# Tuning a minibinder against a CENP-V/GFA domain

The target was a CENP-V/GFA domain-containing protein from Penicillium.

Target sequence: MTETYVTGTCLCQEIQYRIALPSSDTLPKVILCHCNNCKRNTGSGFSANIVVLQSQFKYTQGTPKVYTDRSDKGPAVLREFCPSCGTPLSSRTDDGSDDVAVKSGTLSEEDRARCSELGMEIFHHRKDGWIRGMEDVDVPRRNGSMAS

Starting minibinder: GKYESEDEVREAFEYAVEQNPEFKEYFSDPKRLEKAVRNSARKAELGAFSLPKDDPELAQKRVREQAQFTINLARQ

This is the structural model for those sequences.
């Protein structure tokens, strides 16, 4: 069996999840989102995500609460978080996409290290000026979403 | 581009299905095949999948892993 799994949890550990992956040599890369709502949702200069199919992702303990983040400019973003401790865990759009963006900071320490390669930055034109040191990594940098 | 096209991924999946009869039951449905191809091409775009041209055995191993994984997810 070549399948592997990565796991994560919220700050209080009441919510746990597992991500099924096809092998250990095809691990997802980190995608940074610089959009304003991601900054507010995570309390940081960006959100850091791994993107997998919804069928790969399962909450194994606890039930997150959902905040529907509506915008005039695109589909709503369904943001899942721990109702006890507030930790943002995942997000997805309501446009029929099969993707889920899992907040990589919520992976276990070991699994976060396994999935630590930068893969892409999105909404890059909104990057805060204090963020430096990543420009030398040769990855796609888009001023819109992953599809732009 | 830098990423495998859907056509390159489709060709690799079709070869893997042809060579591995255990995949044929699931992937003879063209909708299932096309979805798996699209999902794998999406993963390649995101850096989570590749078909190394200089190592065709590794490329086929990765396609077989994706194919089996797709079947396993569908059975859940």

Every structure and binding outcome here was computed, and none was measured.

## Round 1: L46K/A48V

With L46K/A48V, binding was expected to decrease relative to the starting design. Leu46, on the binder's third helix, had rested against target Val51, while Ala48 in the following loop only grazed target Thr26, Leu27 and Pro28. The variant had no reliable docking position. A charge beside hydrophobic Val51 was a plausible cause, though neither change was tested alone.

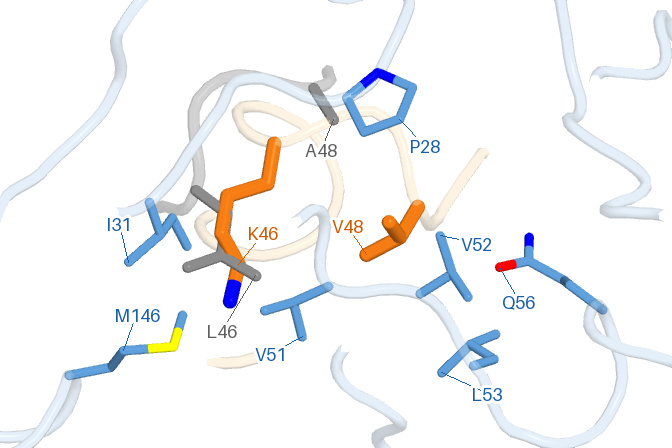
L46K/A48V near target Pro28, Ile31 and Val51, with old side chains gray, new ones orange and target residues blue. These views use one predicted model apiece and draw its polar contacts as dashes; a bond that most other predictions lack is treated as absent in the text.

## Round 2: F69A

F69A was modeled next, and it appeared to impair binding. Phe69, on the binder's fourth helix, had nestled among target Glu3, Ala20, Leu21, Pro22 and Gln56. With alanine, the binder's placement became uncertain, probably because a methyl group could not cover that broad patch.

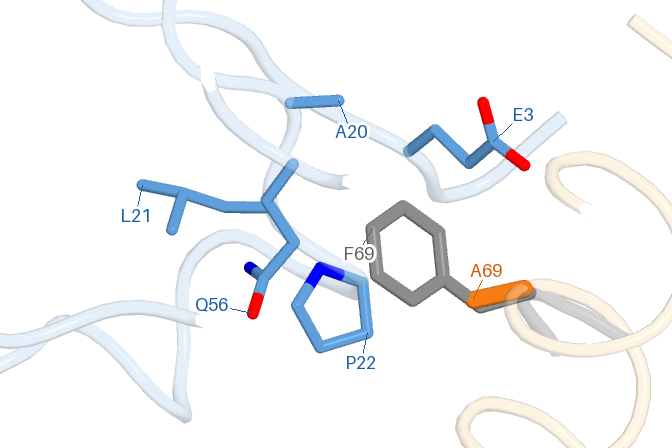
F69A laid onto the earlier pose, beside target Ala20, Leu21 and Pro22.

## Round 3: E65L

Per the model, E65L probably lowered affinity. Binder Glu65, on helix 4, had touched target Thr2 and hydrogen-bonded to Ser23, despite sitting near the target's negative Asp25. Leucine removed that repulsion, yet no convincing complex formed, suggesting that this polar site suited glutamate better.

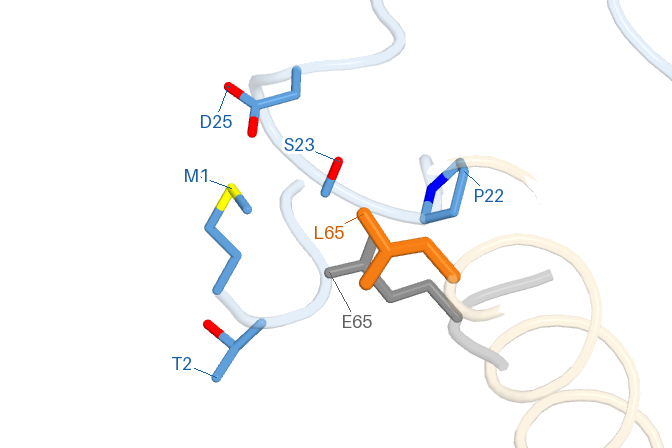
E65L beside target Thr2, Ser23 and Asp25.

## Round 4: F69K

Once F69K was introduced, binding was expected to fall below that of the starting design. The model could no longer place the binder with confidence. A flexible, charged lysine was presumably a poor substitute for a flat ring against target Ala20, Leu21 and Pro22.

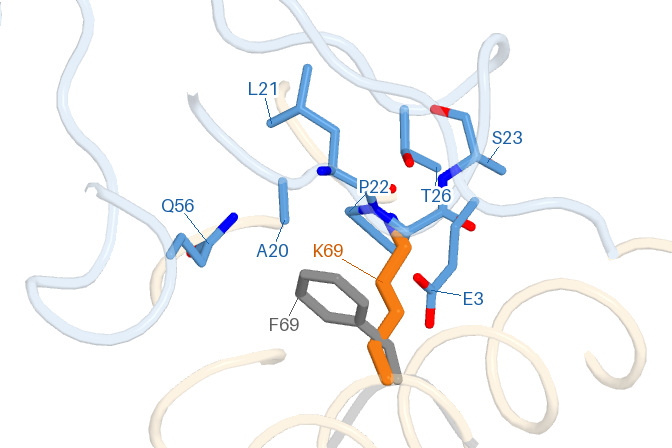
F69K superimposed on the earlier pose, near target Glu3, Leu21 and Pro22.

## Round 5: E11A/N39Q/R42F/A48N

This round modeled E11A/N39Q/R42F/A48N, which appeared to enhance binding and became the current lead. On binder helix 3, Gln39 kept asparagine's contact with target Leu53 and, being longer, reached Asp98 for a hydrogen bond. R42F traded a salt bridge with target Asp99 for packing against Val51 and Asp99.

In the binder's loop, Asn48 turned alanine's glancing contact into packing against target Pro28 and a hydrogen bond to the Lys29 backbone. Binder position 11, on helix 1, made no lasting contact before or after. The gain could not be assigned to any one change.

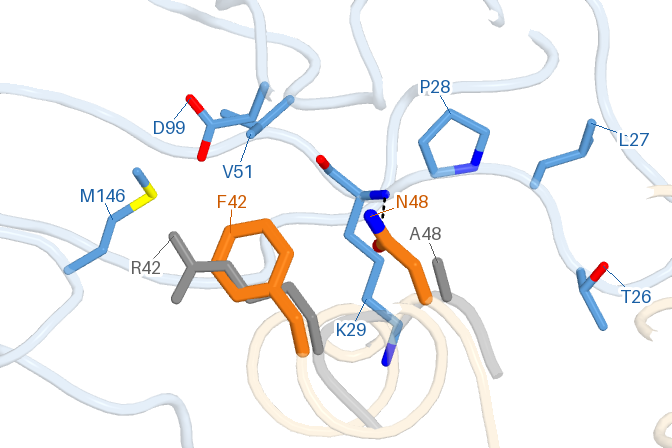
A48N and R42F with target Pro28, Lys29, Val51 and Asp99.

## Round 6: K61R/E65K

According to the model, K61R/E65K probably lowered affinity sharply. On binder helix 4, Lys61 had brushed target Asp25, and Glu65 had hydrogen-bonded to target Ser23. More positive charge near Asp25 looked attractive on paper, but the variant had no dependable pose. Charge pairing alone did not explain this result.

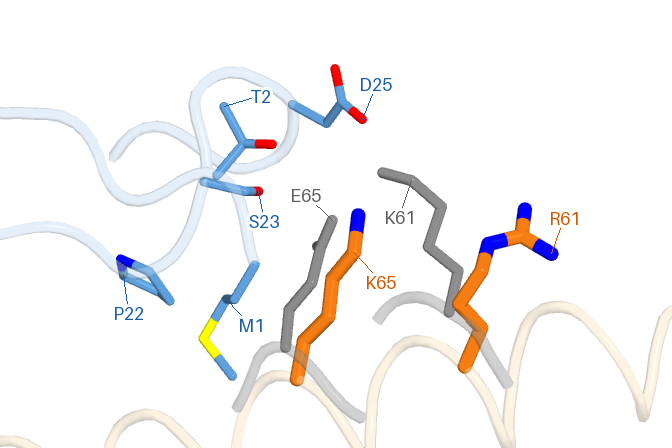
K61R/E65K near target Ser23 and Asp25.

## Round 7: L46M

With L46M, binding was expected to decrease relative to the current lead. Methionine lay against target Ile31 and Val51 just as leucine had, so the contacts did not explain the loss. Branched, less flexible leucine may simply have fitted better.

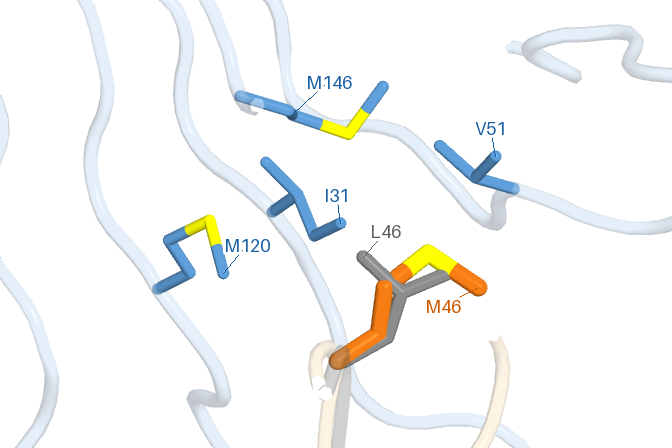
L46M among target Ile31, Val51, Met120 and Met146.

## Round 8: E65R/L73M

When modeled, E65R/L73M appeared to impair binding severely. Binder Glu65 had bonded to target Ser23, whereas Leu73, farther along helix 4, only skimmed target Ser55 and Gln56. The complex became uncertain. Earlier rounds cast suspicion on losing Glu65, although Met73 could have contributed.

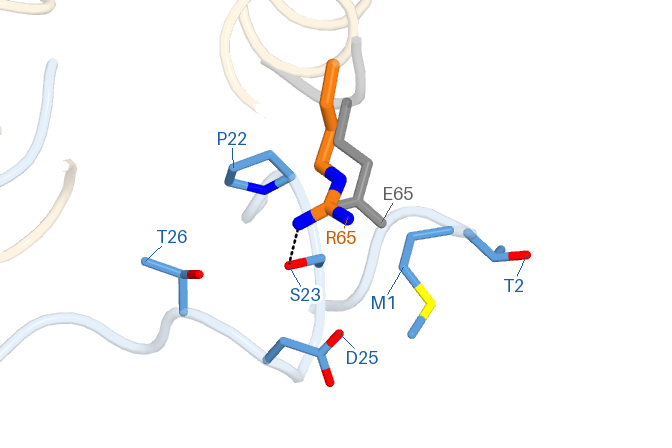
E65R beside target Thr2, Ser23 and Asp25.

## Round 9: F42Y/E65L/F69W/Q76M

Per the model, F42Y/E65L/F69W/Q76M probably cut affinity greatly. Three changes struck engaged binder residues: Phe42 against target Val51 and Asp99, Glu65 at target Ser23, and Phe69 around target Leu21. The binder's terminal Gln76 had hardly reached target Lys58. No trustworthy pose emerged. E65L had already fared poorly alone, and the bigger rings may have added crowding.

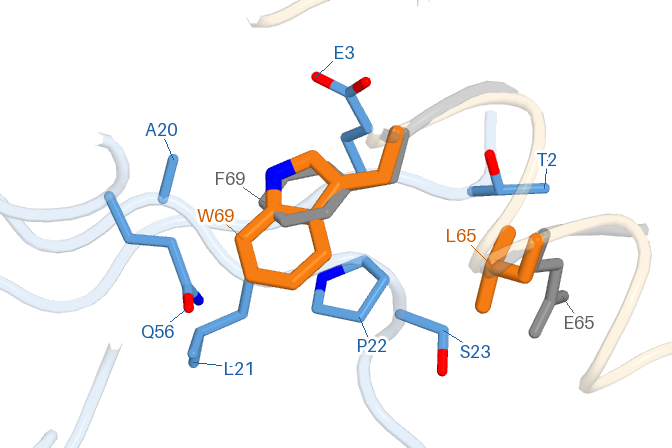
F69W and E65L laid onto the earlier pose, with target Leu21, Pro22 and Ser23.

## Round 10: N48Y

Once N48Y was made, binding was expected to drop below that of the current lead. Tyrosine still leaned on target Pro28, but hydrogen-bonded to the backbone of Val51 instead of Lys29. Elsewhere, binder Arg62 lost its salt bridge with target Asp25, hinting that the bulky ring had shifted the binder.

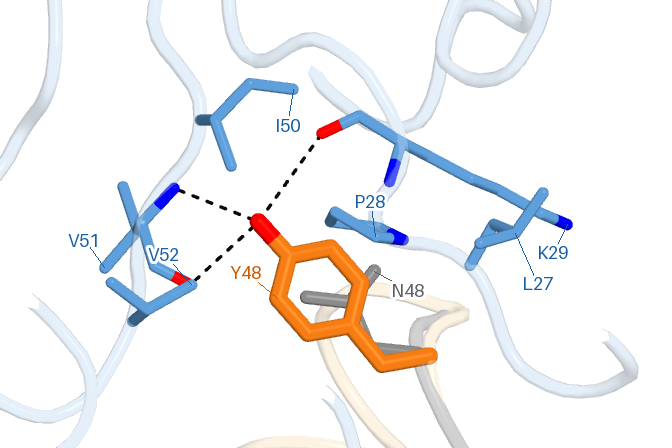
N48Y with target Pro28, Lys29 and Val51.

## Round 11: Q66F

The change modeled here was Q66F, and it appeared to weaken binding greatly. Gln66, on binder helix 4, had only lightly touched target Pro22, yet phenylalanine left the docking unresolved. There may have been too little room for a rigid ring.

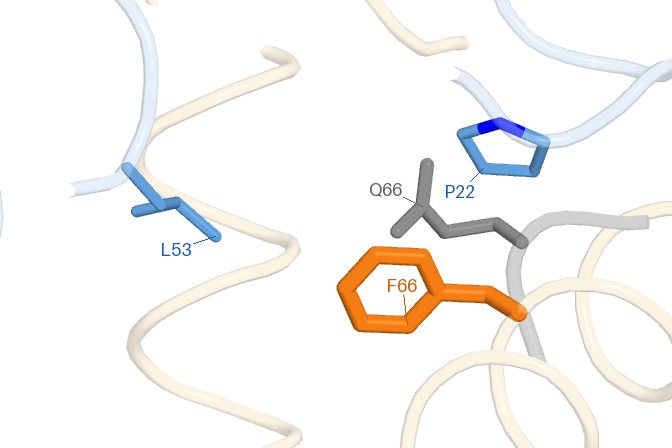
Q66F near target Pro22 and Leu53.

## Round 12: L46W/N48S

By the model's estimate, L46W/N48S probably lowered affinity steeply. Binder Leu46 had fitted against target Ile31 and Val51, and binder Asn48 had engaged target Pro28 and Lys29. The variant could not be placed reliably. Tryptophan may have been too large, serine too short to reach the backbone, or both.

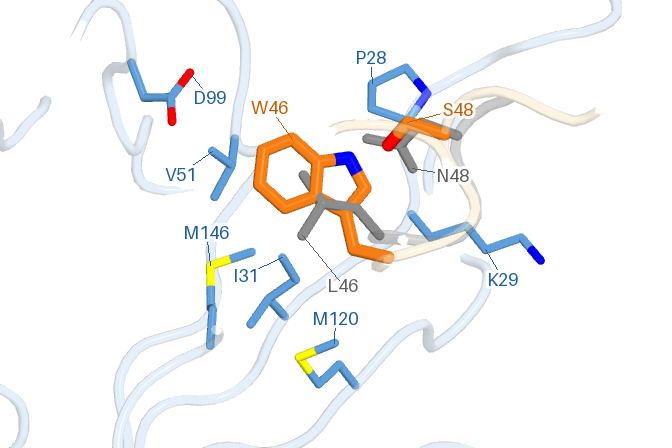
L46W/N48S with target Pro28, Lys29, Ile31 and Val51.

## Round 13: K43M

With K43M, binding was expected to increase greatly, and this variant became the current lead. Lys43, on binder helix 3, had scarcely met target Leu53 and Gln56. Methionine settled against target Val52 and Leu53, likely because it offered similar reach without bringing a charge to a hydrophobic strand.

Binder Asn48 also gained a hydrogen bond to the target's Val51 backbone, and binder Leu73 closed onto target Gln56. Binder Glu65 lost its bond to target Ser23, so that bond was apparently dispensable here.

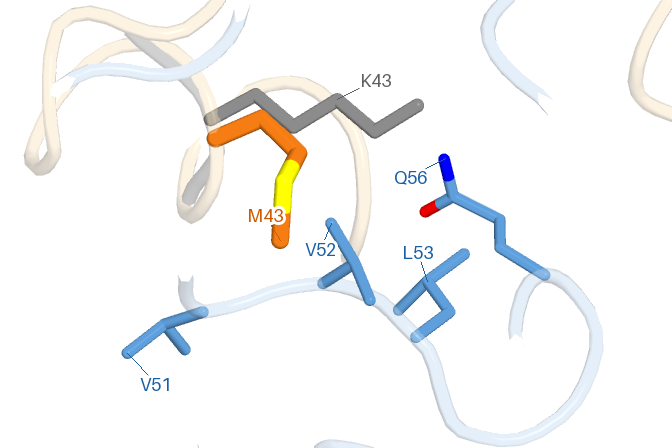
K43M beside target Val52, Leu53 and Gln56.

## Round 14: K2T/P21E

K2T/P21E was modeled and appeared to leave binding about the same, so it was not kept. Threonine removed a salt bridge between Lys2, in the binder's opening loop, and target Asp138. Binder position 21, on helix 2, had no steady contact either way, while binder Gln66 gained packing against target Pro22.

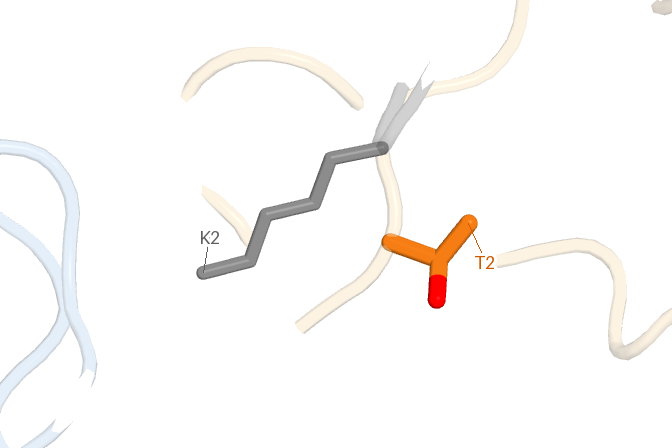
K2T with the old binder laid onto the new pose and no target residue close enough to draw.

## Round 15: G47E

Per the model, G47E probably reduced affinity by a wide margin. Gly47, in the binder loop after helix 3, had just grazed target Lys29. Despite offering an opposite charge, glutamate gave no credible pose. The loop may have needed glycine's small size or backbone freedom.

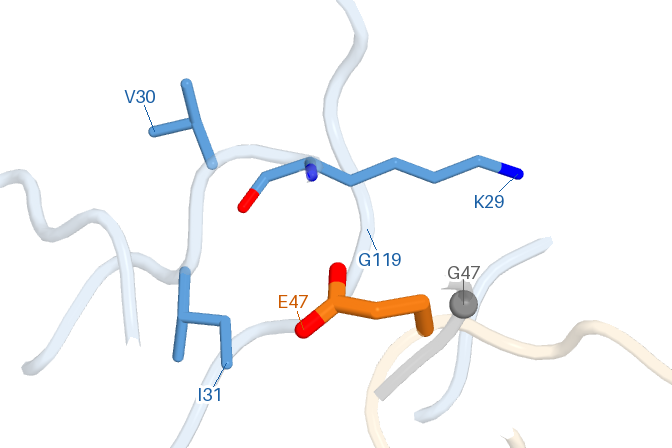
G47E overlaid on the earlier pose, near target Lys29, Val30 and Ile31.

## Round 16: N48Y/F69Y

With N48Y/F69Y, binding was expected to fall far below that of the current lead. Binder Asn48 had bonded to the target backbone at Lys29 and Val51, and binder Phe69 had covered the target's Leu21 patch. The docking became unreliable. N48Y had hurt an earlier lead by itself, and a hydroxyl at position 69 may have compounded that.

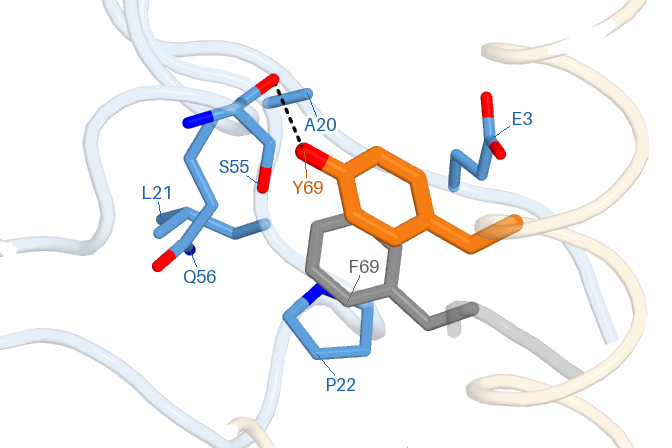
F69Y among target Glu3, Leu21, Pro22 and Gln56.

## Round 17: K2T/E4S

In the model, K2T/E4S appeared to enhance binding, and it became the current lead. Neither new residue in the binder's opening loop contacted the target steadily. The bridge from binder Lys2 to target Asp138 disappeared, as did binder Leu73's packing against target Gln56, so contacts did not explain the gain. Round 14 hinted that replacing Glu4, itself without a steady contact, mattered, but E4S was never tested alone.

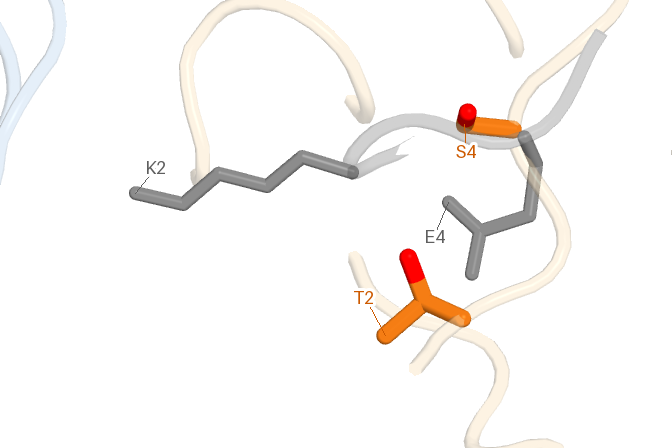
K2T/E4S with the old binder laid onto the new pose and no target residue within drawing range.

## Round 18: F49L/A67L

According to the model, F49L/A67L probably left affinity about level, and the current lead stayed. Neither original residue had steadily touched the target. Leu49, in the binder's loop, now brushed target Thr26, while Leu67 on helix 4 found no partner. Binder Gln66 and Leu73 gained packing against target Pro22 and Gln56, respectively, without evident benefit.

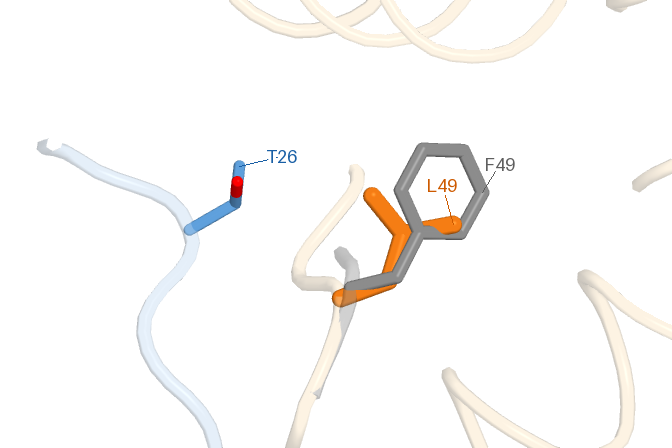
F49L beside target Thr26.

## What this target wants from a binder

The best design carried K2T/E4S/E11A/N39Q/R42F/K43M/A48N from rounds 5, 13 and 17. It had a confidently modeled interface and was predicted to bind far better than the start.

Final sequence: GTYSSEDEVRAAFEYAVEQNPEFKEYFSDPKRLEKAVRQSAFMAELGNFSLPKDDPELAQKRVREQAQFTINLARQ

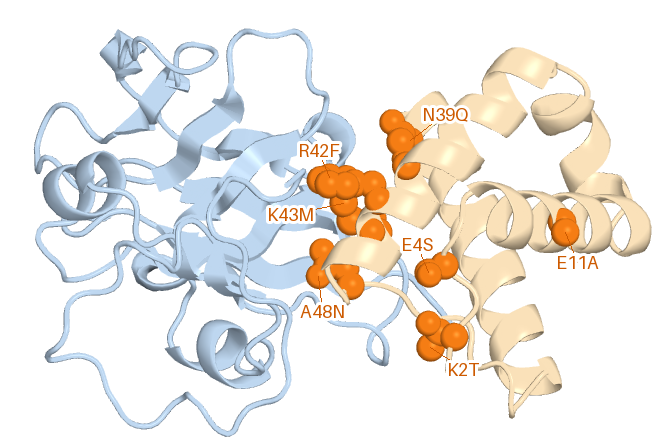
The final complex, with the target pale blue, the binder pale orange and side chains that differ from the start as orange spheres.

The predictions favored a hydrophobic face on binder helix 3, with Phe42, Met43 and Leu46 covering target Ile31, Val51, Val52, Leu53 and Met146. Polar contacts framed it: binder Arg38 and Gln39 met target Asp98, and binder Glu45 paired with target Arg142. In the binder's next loop, they favored tiny Gly47 and a compact Asn48 that hydrogen-bonded to the target backbone.

On binder helix 4, they favored Phe69 against target Ala20, Leu21 and Pro22, supported by Lys61, Asn72 and Leu73 at target Asp25, Glu3 and Ser55, respectively. Binder Glu65 was preferred despite the like charge nearby.

The changes to avoid, by these predictions, were those that replaced the binder's Leu46, Glu65 or Phe69, or put bulky residues at positions 47, 48 or 66.